# Tuning a minibinder against Vibrio VirK

The starting design was a 69-residue minibinder modelled against the VirK protein of Vibrio.

Target: MREGSLGIRLINSLGQTIYSITFNLTTTPEKTIHIGALKGPSDKVEDRNQVIKTLTRSFHGLRPKALMVELALFFARALGYEKAVGVSNKGHIYQALRYKGSKNKAVTFNYDELWDEYGATVIDKYRFEIPTLPERKDPSTLAKRNKRRLYTKRYAWLDEMEMSLKARLDELKVGTSEF

Starting binder: MSKYSKYYPPVTFEDPKIKERYEKLKKLGNPKYKEEIEFLKEELEGKEQTKDFKLEIQIDNKLKKKILQ

Here is the predicted structure of the unmutated complex.
């Protein structure tokens, strides 16, 4: 992670990072989370496509890259951050060319499509504003029974994860403030 | 010393209610639940393979006081 960065990793039973998301926090002009890199499994992870399918099944149909975004937004909400910004496809390419040179050729995610799924609005060609509390589907509006059950399970599970993450962060604040 | 502090929220990837429903519907043997049984089977297989996965929060040590105070 870069200096002044935060991150969340999904780690398998072997200690390998399967997914990671990095972000920064700013307070001026307003409390903002800036979502940077989102990375999937490296070529060292065996059978990556099957791993992604397995994760999606475990996540009640939620794609692992989307879970990583949810986790970053959980972090932002837990700390009282009300604005979220994501880097566009062009923004990632621009940063790779300007600050890292041409060595970073692989943009492995379609960030624009991902942000659009979260109801983001365009700030400029390099950035999207992402709702910190994305709109959810009402499962009762879905035609298929299995889809209704899937989304109901997904949202309950996401709420549990957010509660667990917030509880952990609250524990850390109490632990660091008691001398 | 590491540049980052690492924290592990107690997140679980198991869901015992899925297993209960799957086993109940399989025991009934009613073909009208065939599609639901297949969905549940896939969910259970995913949960079984991810049961030992964990989330790790990484906080740059330079930001730790700012964020955790």

The binder's strand 2 paired with the target strand running from Ser5 to Ile11. Its helix 2 lay along target Thr54, Arg57 and Ser58 and reached the basic Arg149 and Lys153. Strand 1, the loop after it and helix 3 covered largely hydrophobic surfaces.

All structures were computed, and each binding change is a prediction model's judgement of the interface, not a measurement. Every step mutated the template, the best design so far.

## The loop and helix 2

V11D+F13A+T50R+E56Y made binding far less likely, by the model. No reliable pose emerged. The mutations removed hydrophobic side chains that had touched target Met161, Phe59 and Trp157, along with the acid paired with target Arg9, and any of these losses may have mattered.

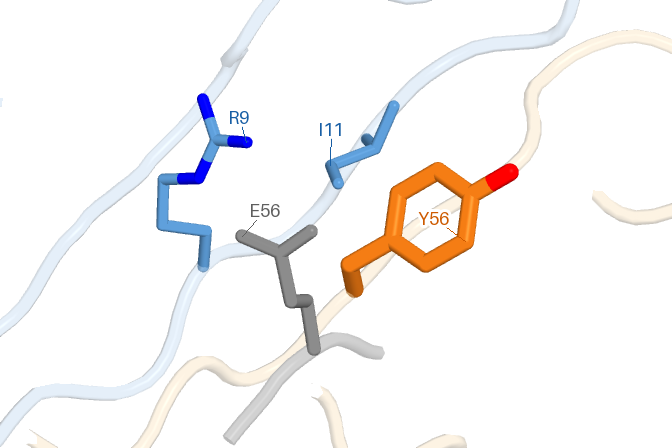
E56Y near target Arg9 and Ile11, with the variant laid onto the earlier pose (old side chain gray, new orange, target residues blue). Throughout, dashed lines are the polar contacts of just the one model drawn; some don't hold up in repeat predictions, and the text doesn't count them.

With F13M+E42D, predicted affinity fell. Binder Met13 kept the contacts with target Phe59 and Trp157, but the shorter Asp42 only grazed target Arg57. Lost reach or methionine's flexibility could have been responsible.

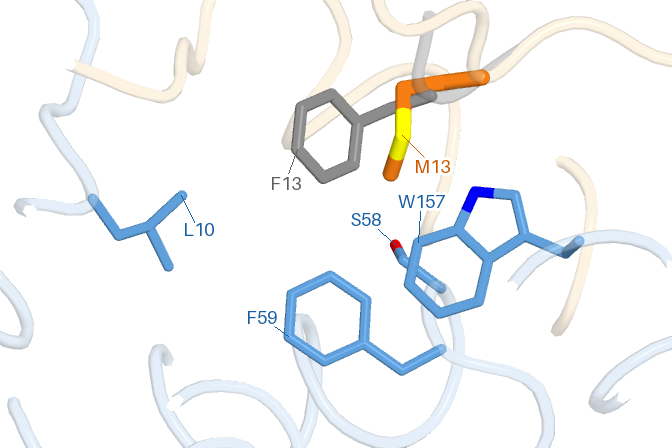
F13M with target Leu10, Ser58, Phe59 and Trp157.

V11I+T50V was expected to enhance affinity and became the template. In the loop, binder Ile11 traded a contact with target Met161 for a backbone hydrogen bond to Trp157. On helix 2, Val50 rested on target Ser58 without threonine's hydrogen bond, while the backbone of binder Gly46 gained one to that serine. The site apparently did not need a hydroxyl at position 50.

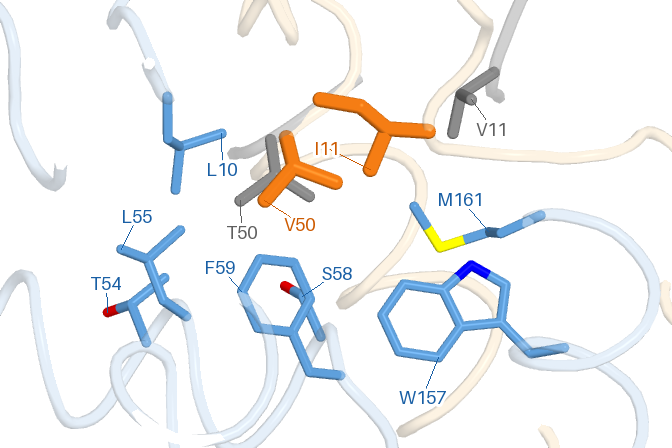
V11I+T50V among target Leu10, Thr54, Leu55, Ser58, Phe59, Trp157 and Met161.

Predicted affinity dropped sharply with F13L+E43D. Binder Phe13 had been lying against target Trp157, Glu160, Met161 and Ser164, whereas Leu13 sat by Ser58 and Phe59. Binder Asp43 paired with target Arg57 in place of Lys153. Both new partnerships suggested that the binder had slipped.

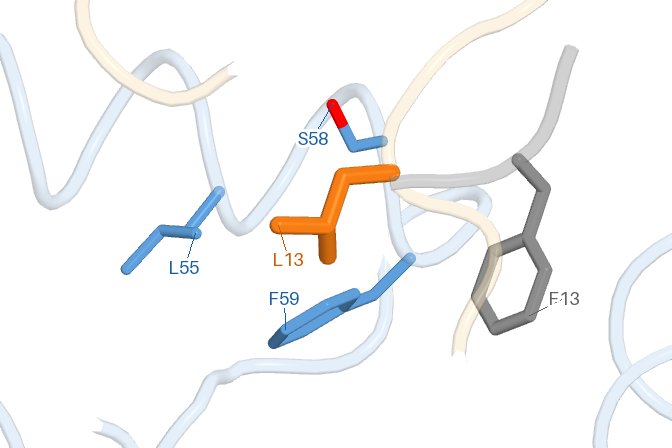
F13L near target Leu55, Ser58 and Phe59, with the old binder laid onto the new pose.

G46N+K54Q was predicted to destabilize the complex. Binder Asn46 added hydrogen bonds to target Thr54 and Ser58, and Gln54 maintained the strand pairing. However, the loop lost contacts with target Trp157, Glu160 and Ser164, which may have outweighed the local gains.

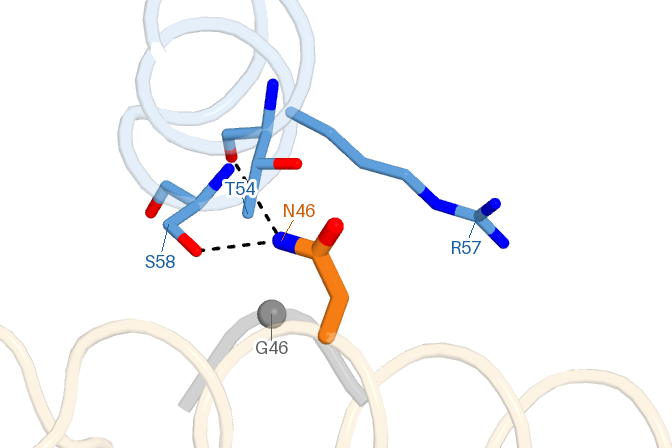
G46N beside target Thr54, Arg57 and Ser58.

## Strand 2 and its surroundings

Q49M+K54R+E56P+I57L left the binder much less likely to bind, by the model, and without a dependable pose. Binder Glu56 had held target Arg9 through both its backbone and its charge. Proline has neither a backbone NH nor a charge, making it a plausible, though unisolated, cause.

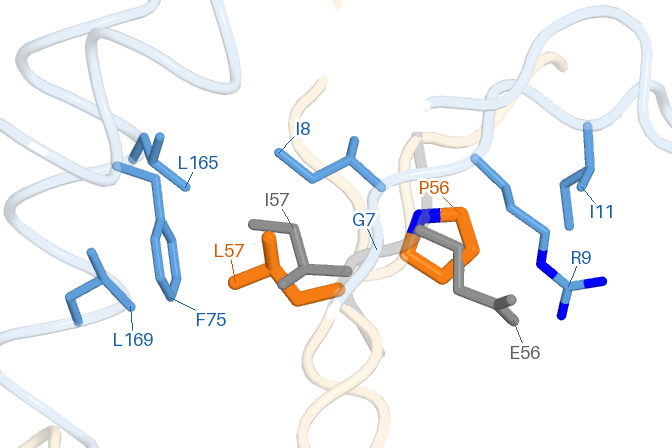
E56P+I57L with target Gly7, Ile8, Arg9, Ile11, Phe75, Leu165 and Leu169.

F13D+K54M was expected to reduce affinity greatly. Binder Met54 preserved the backbone bond to target Ile11. Asp13 hydrogen-bonded to target His60 and still touched Trp157, but left Glu160, Met161 and Ser164. A small acid was probably a poor substitute for a ring there.

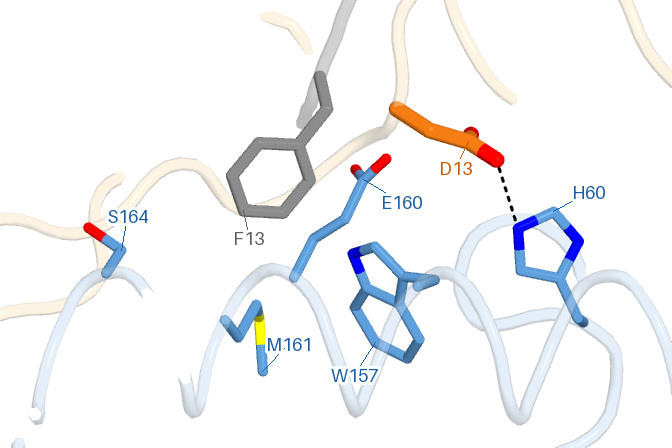
F13D with target His60, Trp157, Glu160, Met161 and Ser164.

Y4G+E56Q+I57L+I67V brought a steep fall in predicted affinity. Binder Leu57 packed more fully against target Ile8, Phe75, Leu165 and Leu169, and Val67 exchanged target Leu25 for Phe75. Yet Gly4 made no lasting contact, and neutral Gln56 reduced the salt bridge with target Arg9 to a hydrogen bond, possibly a costly trade.

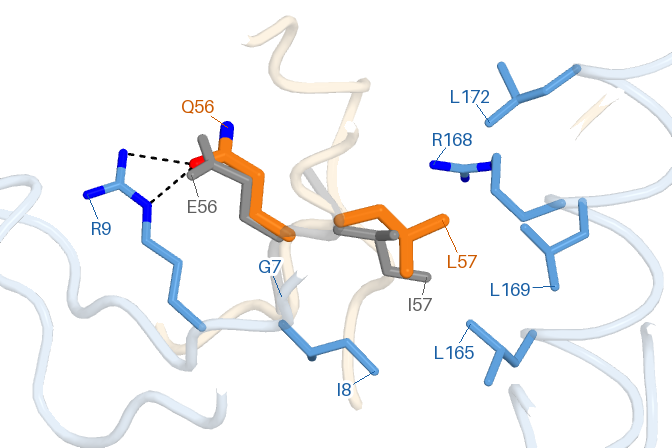
I57L+E56Q with target Gly7, Ile8, Arg9, Leu165, Arg168, Leu169 and Leu172.

For E42K+Q49L, the model predicted a strongly destabilized complex. The template's Glu42 had formed a salt bridge with target Arg57, which lysine would tend to repel. Binder Leu49 moved from target Thr54 to Asp47 and Val51, and the loop rearranged, consistent with a displaced binder.

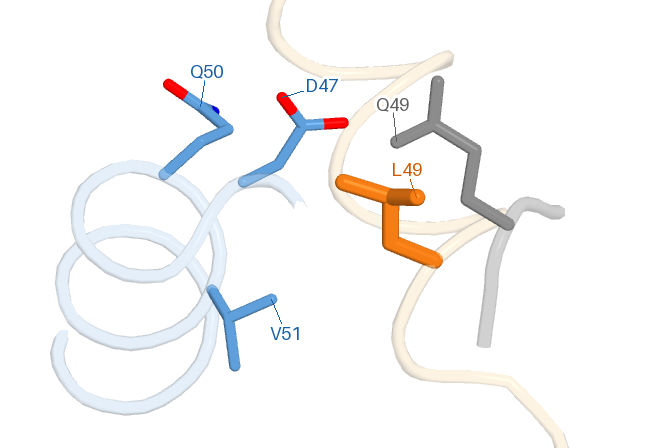
Q49L near target Asp47, Gln50 and Val51, with the old binder laid onto the new pose.

E42F+I59V lowered predicted affinity. Binder Phe42 lay against target Arg57 but could not form the salt bridge, while the smaller Val59 still reached target Leu6. The missing charge offered one explanation.

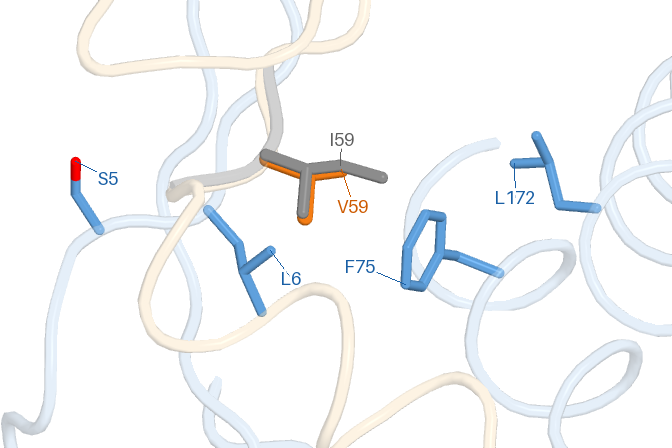
I59V with target Ser5, Leu6, Phe75 and Leu172.

## Helix 3 and the nearby N-terminal segment

Y4H+E35H+I67V+L68Q was predicted to weaken binding severely, and the model found no convincing placement. On helix 3, Ile67 had covered target Leu6 and Leu25, and Leu68 had covered Leu172. Smaller or polar replacements may have suited these greasy surfaces poorly.

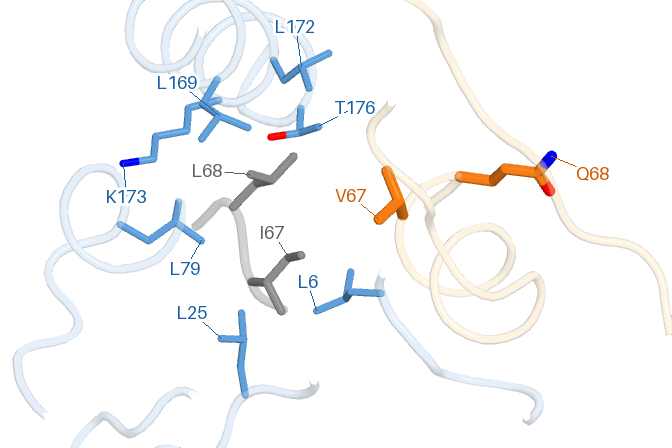
I67V+L68Q, laid onto the earlier pose, with target Leu6, Leu25, Leu79, Leu169, Leu172, Lys173 and Thr176.

Predicted affinity also plunged with F13K+L68F. Binder Phe68 spread beyond target Leu172 to Leu79, Leu169 and Lys173, while Lys13 held no stable contact. Either the vacated loop site or the added bulk on helix 3 could have been at fault.

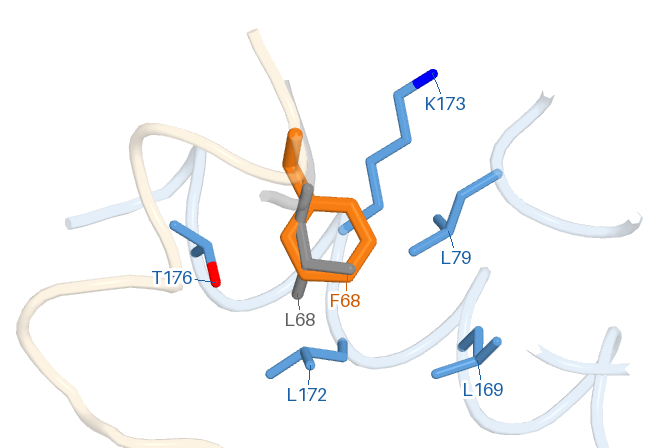
L68F among target Leu79, Leu169, Leu172, Lys173 and Thr176.

P10L+E45Q made the design far less likely to bind, by the model. Binder Leu10 formed a backbone hydrogen bond to target Ser164, where proline had packed, and position 45 had no consistent partner before or after. Binder Phe13 lost target Glu160 and Met161, so proline's rigidity may have helped position the loop.

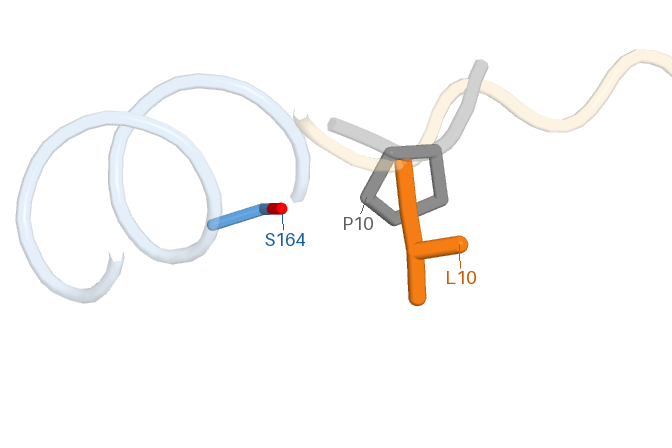
P10L beside target Ser164.

## Helix 2 and the two strands

P9L+F13K+F39D+G46T left predicted affinity essentially unchanged, and the template was kept. Binder Leu9 reached target Ser164, Leu165 and Arg168, where proline had only brushed the serine. Asp39 replaced broad aromatic packing with a salt bridge to target Arg149, and Thr46 touched target Arg57 and Ser58. These contacts may have offset Lys13, which again found no partner.

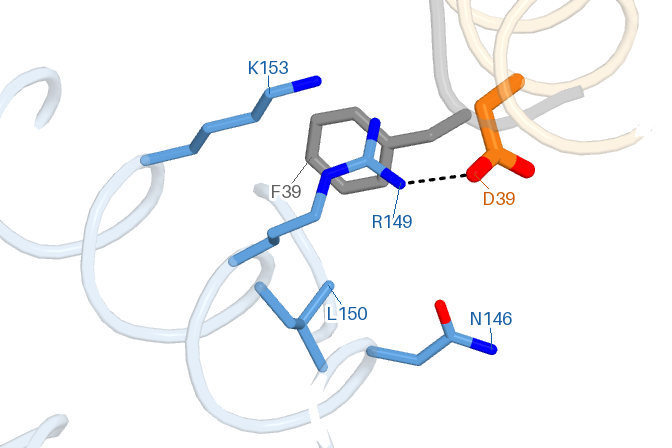
F39D with target Asn146, Arg149, Leu150 and Lys153.

F39N+K54R was expected to reduce affinity. Binder Arg54 kept the strand pairing and leaned on target Ile11. Neutral Asn39 gave up phenylalanine's contacts with target Asn146, Arg149, Leu150 and Lys153 without gaining aspartate's salt bridge, a possible reason for the decline.

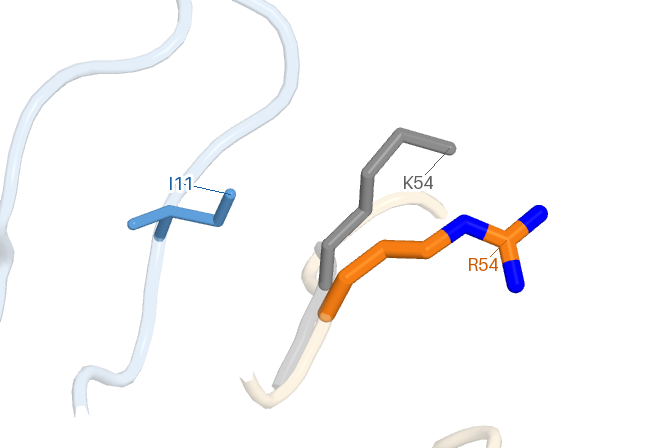
K54R beside target Ile11.

With P9L+F39D+G46K+D60E, predicted affinity rose, and the variant became the template. Binder Leu9 packed against target Leu165 and Arg168, and Asp39 again paired with target Arg149. Lys46 lay along target Arg57 and Ser58, keeping the backbone bond to the serine. Glu60 hydrogen-bonded to target Ser5, whereas aspartate had rested on Gly4. Unlike the earlier variant containing P9L+F39D, this one retained binder Phe13, but it also differed at positions 46 and 60, so no single mutation could be credited.

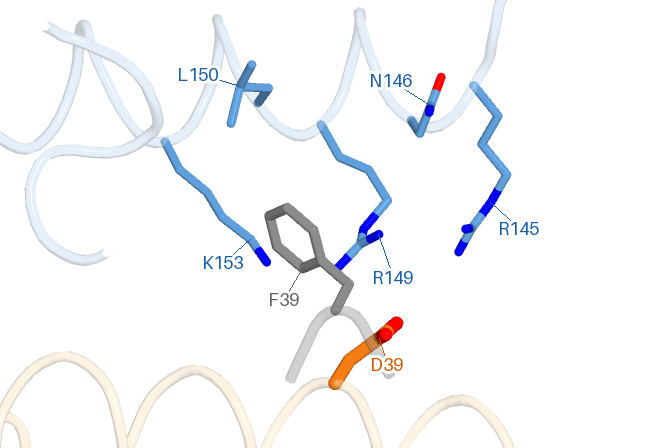
F39D with target Arg145, Asn146, Arg149, Leu150 and Lys153.

## What VirK wants from a binder

The best design carried P9L+V11I+F39D+G46K+T50V+D60E. It had a confidently modelled interface and was predicted to bind far better than the start.

Final binder: MSKYSKYYLPITFEDPKIKERYEKLKKLGNPKYKEEIEDLKEELEKKEQVKDFKLEIQIENKLKKKILQ

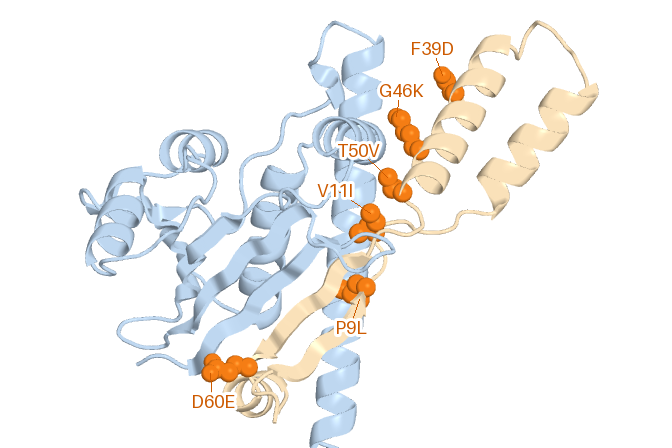
The final complex, with the target pale blue, the binder pale orange and side chains that differ from the start as orange spheres.

The predictions favored an unbroken binder strand from position 54 to 60, paired with the target's Ser5 to Ile11, with Glu56 facing target Arg9. They favored hydrophobic residues at binder positions 9, 11 and 13 against the target helix bearing Trp157, Met161 and Leu165. Further nonpolar side chains at 50, 53, 55, 57, 59, 63, 67 and 68 completed the packing.

Along helix 2, the model favored acids facing the target's basic residues. Binder Glu35, Asp39, Glu43 and Glu45 finally paired with target Arg145, Arg149, Lys153 and Arg57, respectively, while the backbone at position 46 bonded to target Ser58.

Changes to avoid, on these predictions, included replacing binder Glu42, Glu56 or Pro10 and making position 68 polar or bulkier. Replacing Phe13 at best broke even. Because mutations always came in groups, these preferences remained inferences, and extra local contacts often accompanied a fall in predicted affinity.